Editing a minibinder against U6 snRNA phosphodiesterase

The starting design is a 94-residue minibinder with three helices, the first two of which lie against its target, U6 snRNA phosphodiesterase from Polyneoptera. Every structure and effect described here is predicted by computer, not measured.

Target sequence: MAVPSKSALSLLKDYDGSESSEEEVTETSSSRKRSASKQWLPSNHKKSNISGVERLPLPSLLKLSQDSQNPLTNDPELHDGRIRSFPHERGNWATYIYIPYKMTPSVEAFMDVVVSRLTNFNLKPVSDFHISLTKTVILRHHWIDLFVKSVQERTKTIPRFQISFGSVKIYCNETRTRTFVGLEISEGLEELKRSINVLDKCLAEFNLPPYYQDPSFHLSIGWVVGDAEEQMTTVLPQLDISFKQFIFANAAQWAFPVTQFLCKTGNKFFAFQLVS

Starting design: DDDEDDEEEIKEIIEEFRQDVKVFRRFLKRFKKSKSSGDGNPSEDGDILKKMFKKMKKDIKFLYEYFPDSDDGDDSFLPDELEELFIELFKLAI

Predicted structure:
């Protein structure tokens, strides 16, 4: 087996130059039109290039805040003023995988009880209900297709399963800057644990951190700023009584099927269907 | 101040390229295995890897052009690490 030498670097240099010449087929040569034909690419409806993966359109809330479409990744001033000839597509794409949750009337009514019992805490609402399956990680733009492919390949054999909520819980985030009230999952835990093990393998291929070592699965329904865990926990006995009453009256509305995982990476959304 | 920011940006690009080599090698090995077993989609897998390889070639060319090329060659100002990354990219093209 040959060991590379300095002359090998010279060959790479020449090879890169030759490849660069192929990429220099310019718009001037391709823009010479014989007729009214126009190089127009369809806008706004992009499909995933990866089999079995659907790229979802932007959610309605993101369309309402179109100015929150991140101009920083495409801001010419940031690239022209600070970075000479740097790649323009360098960006940090905040990414996580989750189970979307659609509210039922019984759970919604219970959330009104929670808000009522916690009025003294200035509880902030949650607008996008979900159950997280990964930490938020940072992808490079050119990793996205590989990541989505890996997730599809590893999740396409996961059977659909059902989860149920079993308790109300008060918890803080790791930095103790936010305190949450949420519904803790009691049924479907083994399926969830297997799912995060699968997703952790996808993350490991990119040297990204795994999920938490002692996983707890929950649906956050409200939160407050700061560390109010001890104070909010004093209300748990009242919430637990109400919770048990709601479950006893409407048990079916407190369980739901998990049929897909969703991935958000920056402003892109992907759906991964589980096996029927 | 601006020169310091540029140097930090270049260091970040080099580290990202190092990670890209690791990622590319892992998926190349995985997709070759999948192709052999008949479980994969070789055309799709190839297209994804080709797009990533093009990006890696663009980045390595940019890094090479950023550092001055010396006719004295033997005393190139290229970091030893960047030279290693060039060699790794060449191995992947085979």
């Amino acid at each position: 087996m040959a060991v590379p030498s300095k002359s090998a670097l010279s060959l790479l240099k020449d090879y890169d130059g030759s490849e660069s010449s192929e990429e220099e087929v310019t718009e001037t040569s391709s823009s010479r039109k014989r007729s009214a034909s126009k190089q127009w690419l369809p806008s706004n409806h992009k499909k995933s290039n990866i089999s079995g993966v659907e790229r979802l359109p932007l959610p309605s809330l993101l369309k309402l805040s179109q100015d929150s479409q991140n101009p920083l990744t495409n801001d010419p001033e940031l690239h022209d003023g600070r970075i000479r000839s740097f790649p323009h597509e360098r960006g940090n794409w905040a990414t996580y995988i989750y189970i979307p949750y659609k509210m039922t009337p019984s759970v919604e009514a219970f959330m009104d009880v929670v808000v009522s019992r916690l009025t003294n805490f200035n509880l902030k609402p949650v607008s996008d209900f979900h159950i997280s399956l990964t930490k938020t990680v940072i992808l490079r733009h050119h990793w996205i297709d590989l990541f989505v492919k890996s997730v599809q390949e590893r999740t396409k054999t996961i059977p659909r399963f059902q989860i149920s909520f079993g308790s109300v819980k008060i918890y803080c985030n790791e930095t103790r800057t936010r305190t949450f009230v949420g519904l803790e999952i009691s049924e479907g835990l083994e399926e969830l644990k297997r799912s995060i093990n699968v997703l952790d393998k996808c993350l490991a291929e990119f040297n990204l951190p795994p999920y938490y070592q002692d996983p707890s699965f929950h649906l956050s329904i409200g939160w407050v700023v700061g560390d109010a865990e001890e104070q909010m926990t004093t209300v748990l006995p009242q919430l637990d009584i109400s919770f048990k009453q709601f479950i006893f009256a409407n048990a079916a509305q407190w369980a739901f099927p998990v049929t897909q995982f969703l991935c958000k990476t920056g402003n892109k959304f992907f759906a991964f269907q589980l096996v029927s | 101040d601006d020169d310091e920011d540029d140097e930090e940006e270049i260091k970040e690009i080099i580290e990202e390229f190092r990670q890209d080599v690791k990622v590319f090698r892992r998926f190349l090995k995985r997709f070759k295995k999948s192709k052999s077993s008949g479980d994969g989609n070789p055309s799709e897998d190839g297209d994804i890897l080709k797009k990533m390889f093009k990006k890696m070639k663009k980045d390595i060319k940019f890094l090479y052009e950023y550092f001055p090329d010396s006719d004295d060659g033997d005393d190139s100002f290229l970091p030893d690490e960047l030279e290693e990354l060039f060699i790794e990219l060449f191995k992947l093209a085979i």

Binder helix 1 runs from a target loop around F86 to a helical surface formed by target H142, W143, L146 and F206. Helix 2 lies alongside, meeting the same surface and target K149. Helix 3 touches target L9, near the start of that chain.

1. Is predicted binding to the target worse or better with R26->F? Result: Much worse. In helix 1, binder R26 rests against target E205 and hydrogen-bonds to its backbone and to target N207. A phenyl ring cannot donate these bonds, which may explain the decline, although the variant cannot be placed reliably enough to read its contacts. R26 stays.

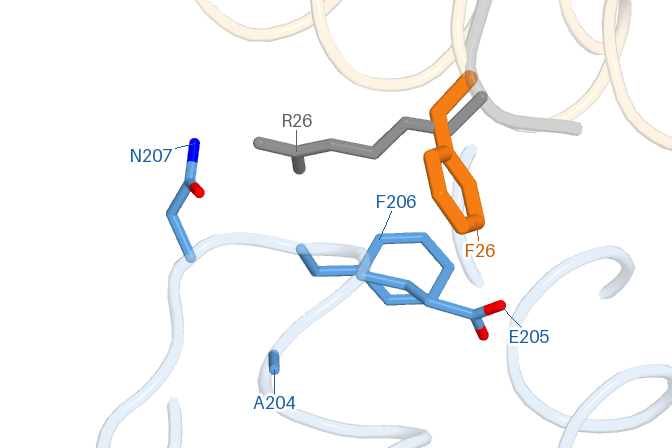
R26->F with the variant laid onto the earlier pose, showing the old side chain in gray, the new one in orange and target A204, E205, F206 and N207 in blue. In every panel, a dashed line is a polar contact in that particular model; the text counts only contacts that most of the models share.

2. Do R30->K and K51->V make this a better binder in the prediction? Result: No, a worse one. Binder R30, in helix 1, hydrogen-bonds to target S150 and forms salt bridges with E153 and E205. Lysine keeps only the E205 bridge and remains near the target's positive R154. In helix 2, valine gives up K51's faint contact with target N49 and D145. Arginine's broader bonding reach may matter, but this round cannot separate the edits, and both are dropped.

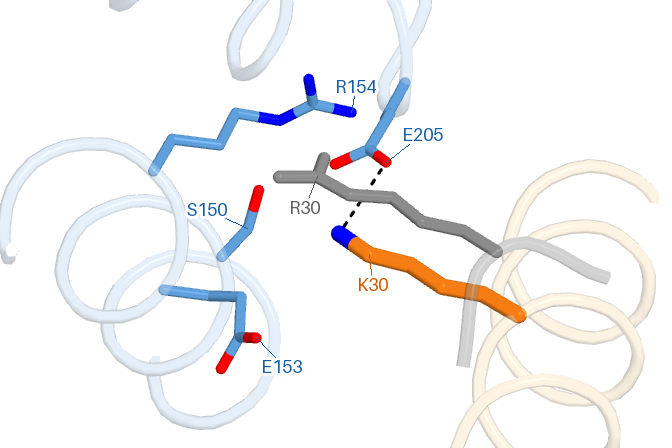
R30->K beside target S150, E153, R154 and E205.

3. Do F27->L and E44->R disrupt the modelled association with the target? Result: Yes, severely. Binder F27, in helix 1, nestles among target L146, S150, E205 and F206. Binder E44, in helix 2, touches target I50, hydrogen-bonds to S51 and pairs with K149. The variant has no dependable placement, so lost packing and repulsion from K149 are only plausible causes. Neither edit is kept.

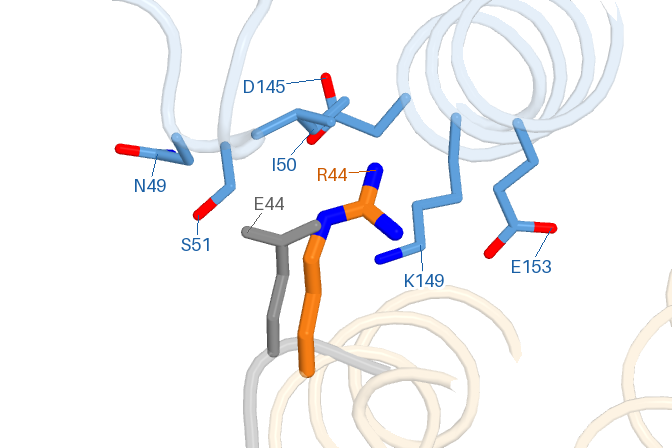
E44->R with the variant laid onto the earlier pose, near target I50, S51 and K149.

4. If we introduce E16->D, should we expect the binder to improve? Result: Yes, improvement is expected. Binder E16, in helix 1, forms salt bridges with target R90 and R140. The shorter aspartate keeps the R140 bridge and adds a backbone hydrogen bond with that residue and a hydrogen bond to target H88. The binder resettles, bringing its F62 onto target P87 and its Y66 onto target F86. A shorter acid seems to fit this site better, and D16 enters the working design.

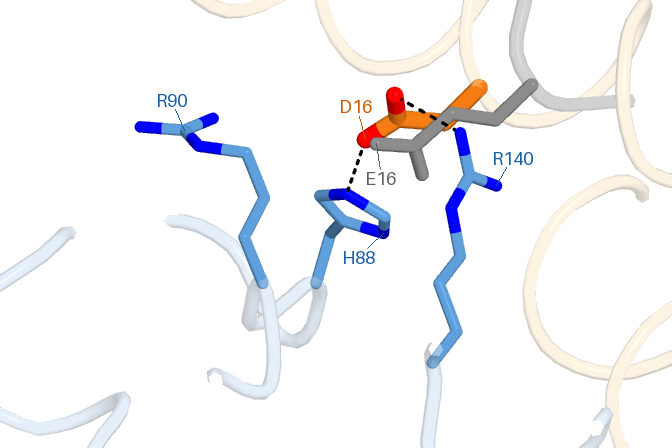
E16->D with the old binder laid onto the new pose, beside target H88, R90 and R140.

5. Is computed binding worse or better with E65->D? Result: Neither; it is about the same. At this helix 2 position, neither acid holds a lasting contact with the target, so length probably matters little. A shift in pose brings binder E44 against target S51, with no clear benefit. E65 stays.

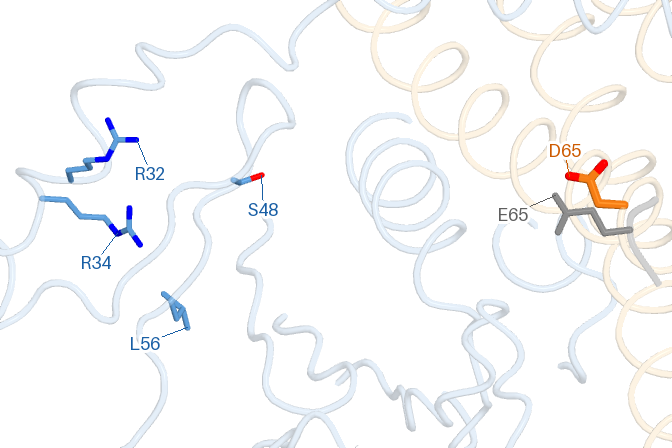
E65->D with target R32, R34, S48 and L56.

6. Does M52->Y make this a better binder? Result: No, it is predicted to be a far worse one. Binder M52, in helix 2, lies against target H142 and L146. Tyrosine touches both and adds packing and a hydrogen bond with target W143. However, the binder moves, its D6 leaves target F86, and its E12 loses a salt bridge to target R90. The rigid ring may fit only at the expense of the wider interface. The edit is dropped.

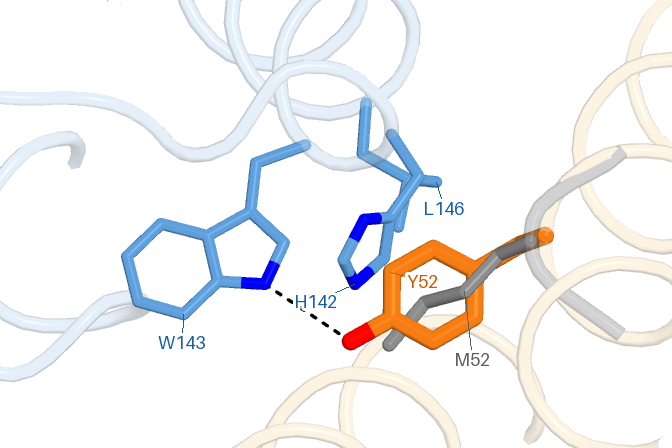
M52->Y with the old binder laid onto the new pose, beside target H142, W143 and L146.

7. Does D3->N disrupt the binder's association with the target? Result: No, predicted association is essentially unaffected. Position 3 sits in the binder's opening loop, away from the target whether charged or neutral. The pose changes, and binder K57 and I87 meet target L12 and V3, respectively, without evident gain. The working design keeps D3.

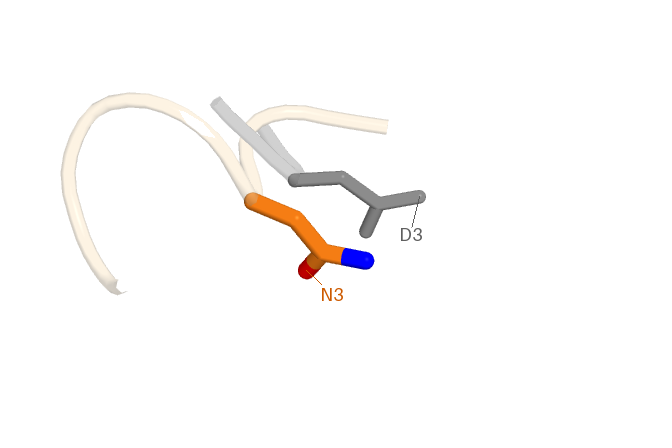
D3->N with the old binder laid onto the new pose and no target residue near enough to draw.

8. If we introduce E9->W and R30->W, should we expect improvement? Result: No, expect a decline. Both sit in binder helix 1. W9 touches target F86, as E9 does. W30 lies against target S150 and E153 but gives up arginine's hydrogen bond to S150 and salt bridge to E205. Elsewhere, binder D6 and I10 leave target F86, and binder E12 parts from target R90. As in round 2, lost polar contacts at position 30 are a reasonable but unproven cause. Both edits are discarded.

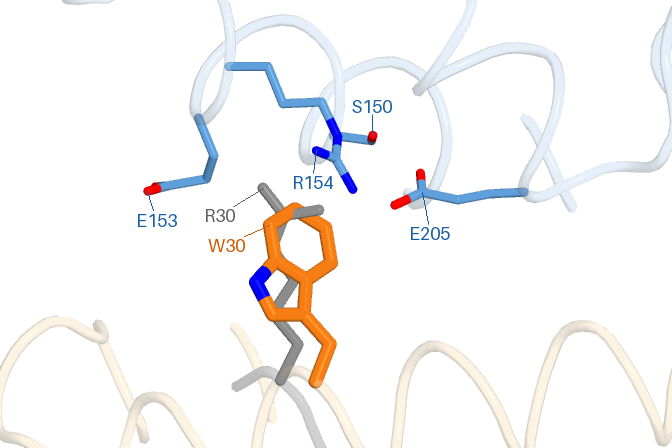
R30->W beside target S150, E153, R154 and E205.

9. Is modelled binding worse or better with F27->G? Result: Far worse. Glycine removes the ring that sits among target L146, S150, E205 and F206, leaving only a glancing contact with L146. Binder F31 also loses its hold on target L146 and K149. This single edit suggests that the patch needs a large hydrophobic side chain, consistent with round 3, though glycine may also loosen the helix. F27 stays.

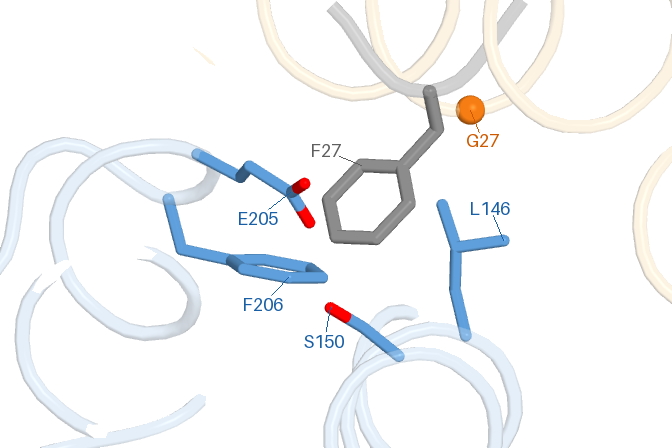
F27->G among target L146, S150, E205 and F206.

10. Does K57->M make this a better binder? Result: No, the prediction is hardly different. Binder K57, in helix 2, forms a salt bridge with target E19, whereas methionine leans on target L12 and Y15. The shifted pose also brings binder K61 to target D16 and binder E83 to target S5. New packing may roughly offset the lost charge pair. K57 is retained.

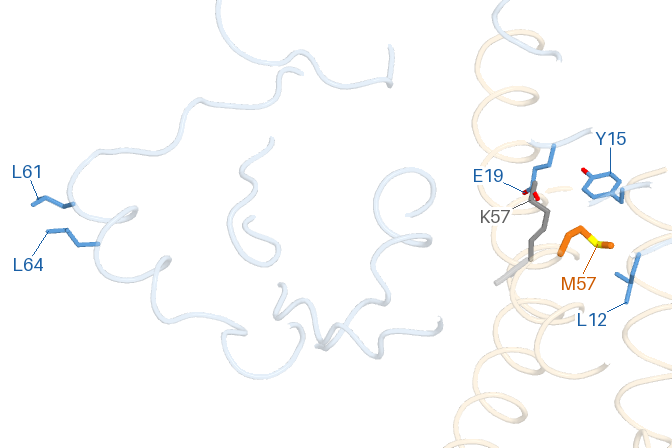
K57->M near target L12, Y15 and E19.

11. Does S76->D disrupt association with the target? Result: No, computed association is much the same. Neither serine nor aspartate engages the target from this spot in helix 3. Binder K57 gains a salt bridge to target D16 as the pose adjusts, but it brings no clear advantage. The edit is not carried forward.

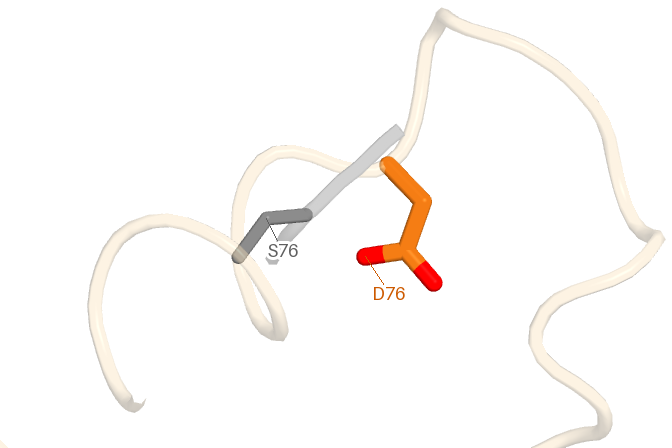
S76->D with the old binder laid onto the new pose and no target residue close enough to show.

12. If we introduce F67->L, should we expect the binder to improve? Result: No, expect no meaningful change. In the loop after helix 2, neither side chain has a consistent target partner. Binder D6, I10 and Y66 all slip away from target F86, which suggests that those contacts are dispensable. F67 stays.

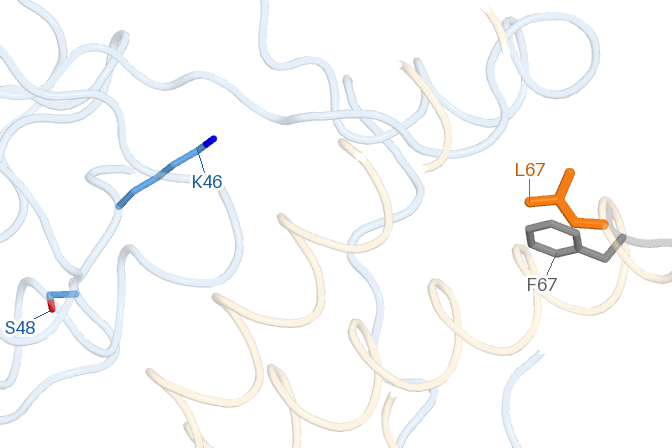
F67->L with target K46 and S48.

13. Is predicted binding worse or better with the binder edit F86->R? Result: Better. The binder's own F86, in helix 3, touches target L12, while arginine lies against target Y15. The pose shifts, bringing binder L49 onto target L146 and taking binder D6, I10 and Y66 off target F86. Arginine's flat, charged end often pairs well with aromatic rings, so the gain could come from Y15, from the new seating, or from both. R86 joins D16 in the working design.

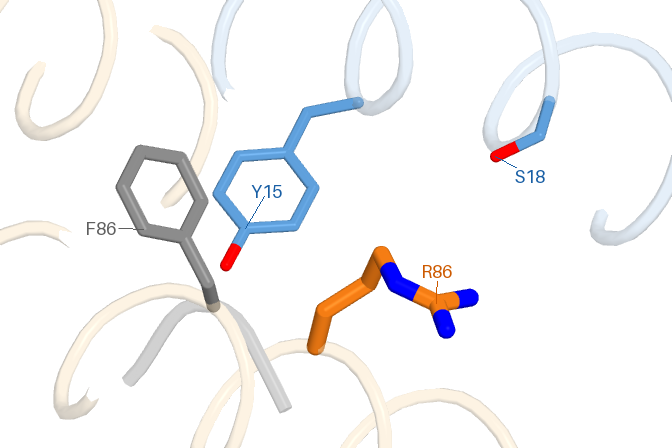
Binder F86->R with the old binder laid onto the new pose, beside target Y15 and S18.

14. Do V23->I and S34->Q make this a better binder? Result: Yes, in the prediction they do. Both lie in helix 1. Isoleucine keeps valine's contacts with target W143 and F206 and offers more hydrophobic bulk. Glutamine reaches target E153 with a hydrogen bond, where serine has no regular partner. Among other changes, binder Q19 settles onto target W143 and binder D20 loses a salt bridge to target R140. Either edit could supply the gain, and both enter the working design.

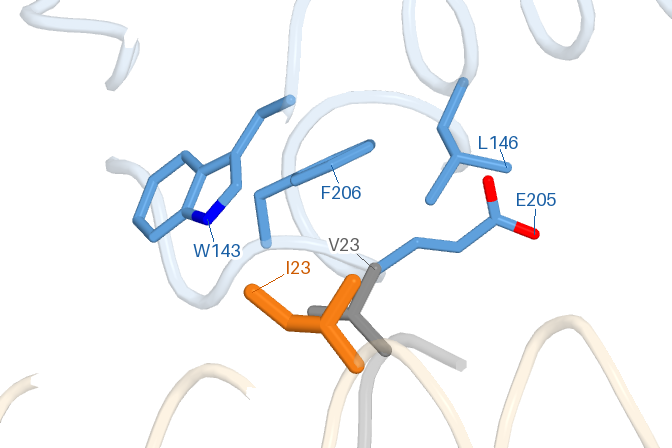
V23->I beside target W143, L146, E205 and F206.

15. Do Q19->E and L63->G disrupt association with the target? Result: Yes, modelled association weakens. Binder position 19, in helix 1, touches target W143 before and after, while position 63, in helix 2, has no stable target contact in either form. Binder K57 loses a hydrogen bond to the backbone of target Y15 as the pose moves. The local contacts do not explain the decline; a charge beside tryptophan or a glycine within a helix could each be costly. Both edits are dropped.

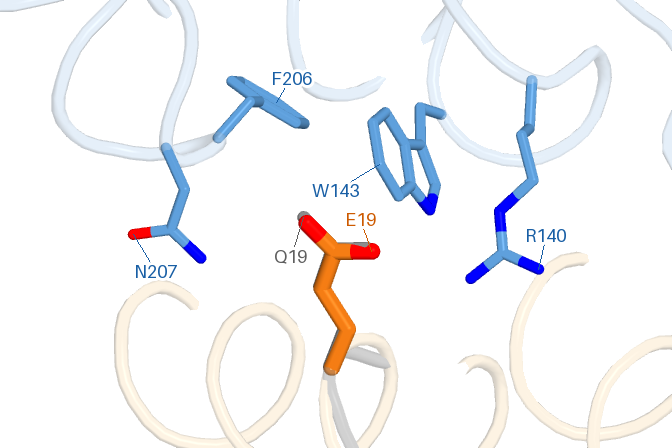
Q19->E with the old binder laid onto the new pose, near target R140, W143, F206 and N207.

16. If we introduce F62->T, should we expect improvement? Result: No, expect little change. Binder F62, in helix 2, spans target F86, P87 and H88, and the smaller threonine reaches only F86. Binder E9, I13 and F67 also come to touch that target ring, perhaps making up the difference. The working design keeps F62.

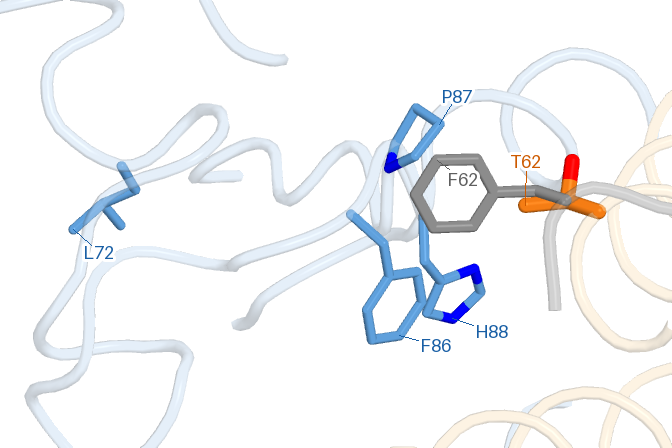
F62->T with target L72, F86, P87 and H88.

17. Is computed binding worse or better with D59->L? Result: Much worse. Binder D59, in helix 2, only grazes target H88, and leucine only grazes target R140. Yet the binder shifts: its E12 loses packing on target R90, its Q19 leaves target W143, and its K55 loses a hydrogen bond to the backbone of target E89, although its D20 regains the R140 bridge. Direct contacts say little here, but the acid may help balance a positively charged neighborhood. D59 stays.

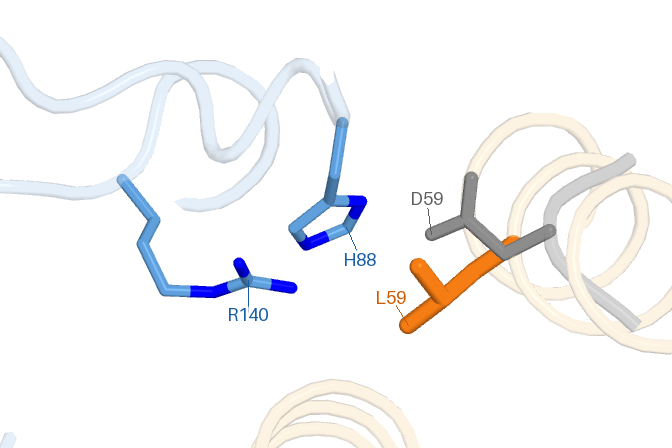
D59->L near target H88 and R140.

The best design overall is the one from round 14, which carries E16->D, V23->I, S34->Q and F86->R. It is predicted to bind far better than the starting design, and its interface is modelled with confidence.

Final design: DDDEDDEEEIKEIIEDFRQDVKIFRRFLKRFKKQKSSGDGNPSEDGDILKKMFKKMKKDIKFLYEYFPDSDDGDDSFLPDELEELRIELFKLAI

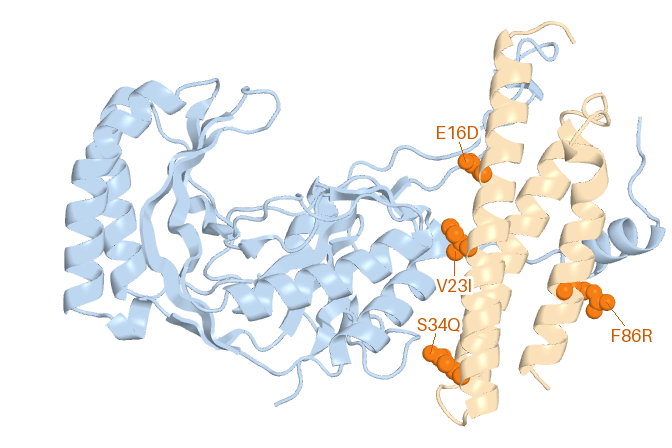
The whole final complex, with the target in pale blue, the binder in pale orange and the side chains that differ from the start as orange spheres.

What does this target want from a binder? The predictions favor a hydrophobic center against target W143, L146 and F206. Binder F27 has the clearest support, with I23, F31, I48 and L49 packed around it. Beside target H142, the flexible methionine at binder position 52 is strongly preferred to tyrosine.

Around that center, the predictions favor matched polar side chains. These include a short acid at binder position 16 for target R90 and R140, aspartate retained at 59, and arginine at 26 for the backbone of target E205. At binder position 86, arginine against target Y15 is preferred to phenylalanine. Arginine at 30, facing target E153 and E205, also appears useful, as do glutamine at 34 and isoleucine at 23, but the evidence for these three comes only from paired edits.

The predictions argue against removing the ring at binder position 27, putting an aromatic ring at 26 or 52, or making 59 hydrophobic. The edits tried at 3, 57, 62, 65, 67 and 76 make little difference. Extra contacts alone do not ensure better predicted binding, so judge each side chain together with how the whole binder sits.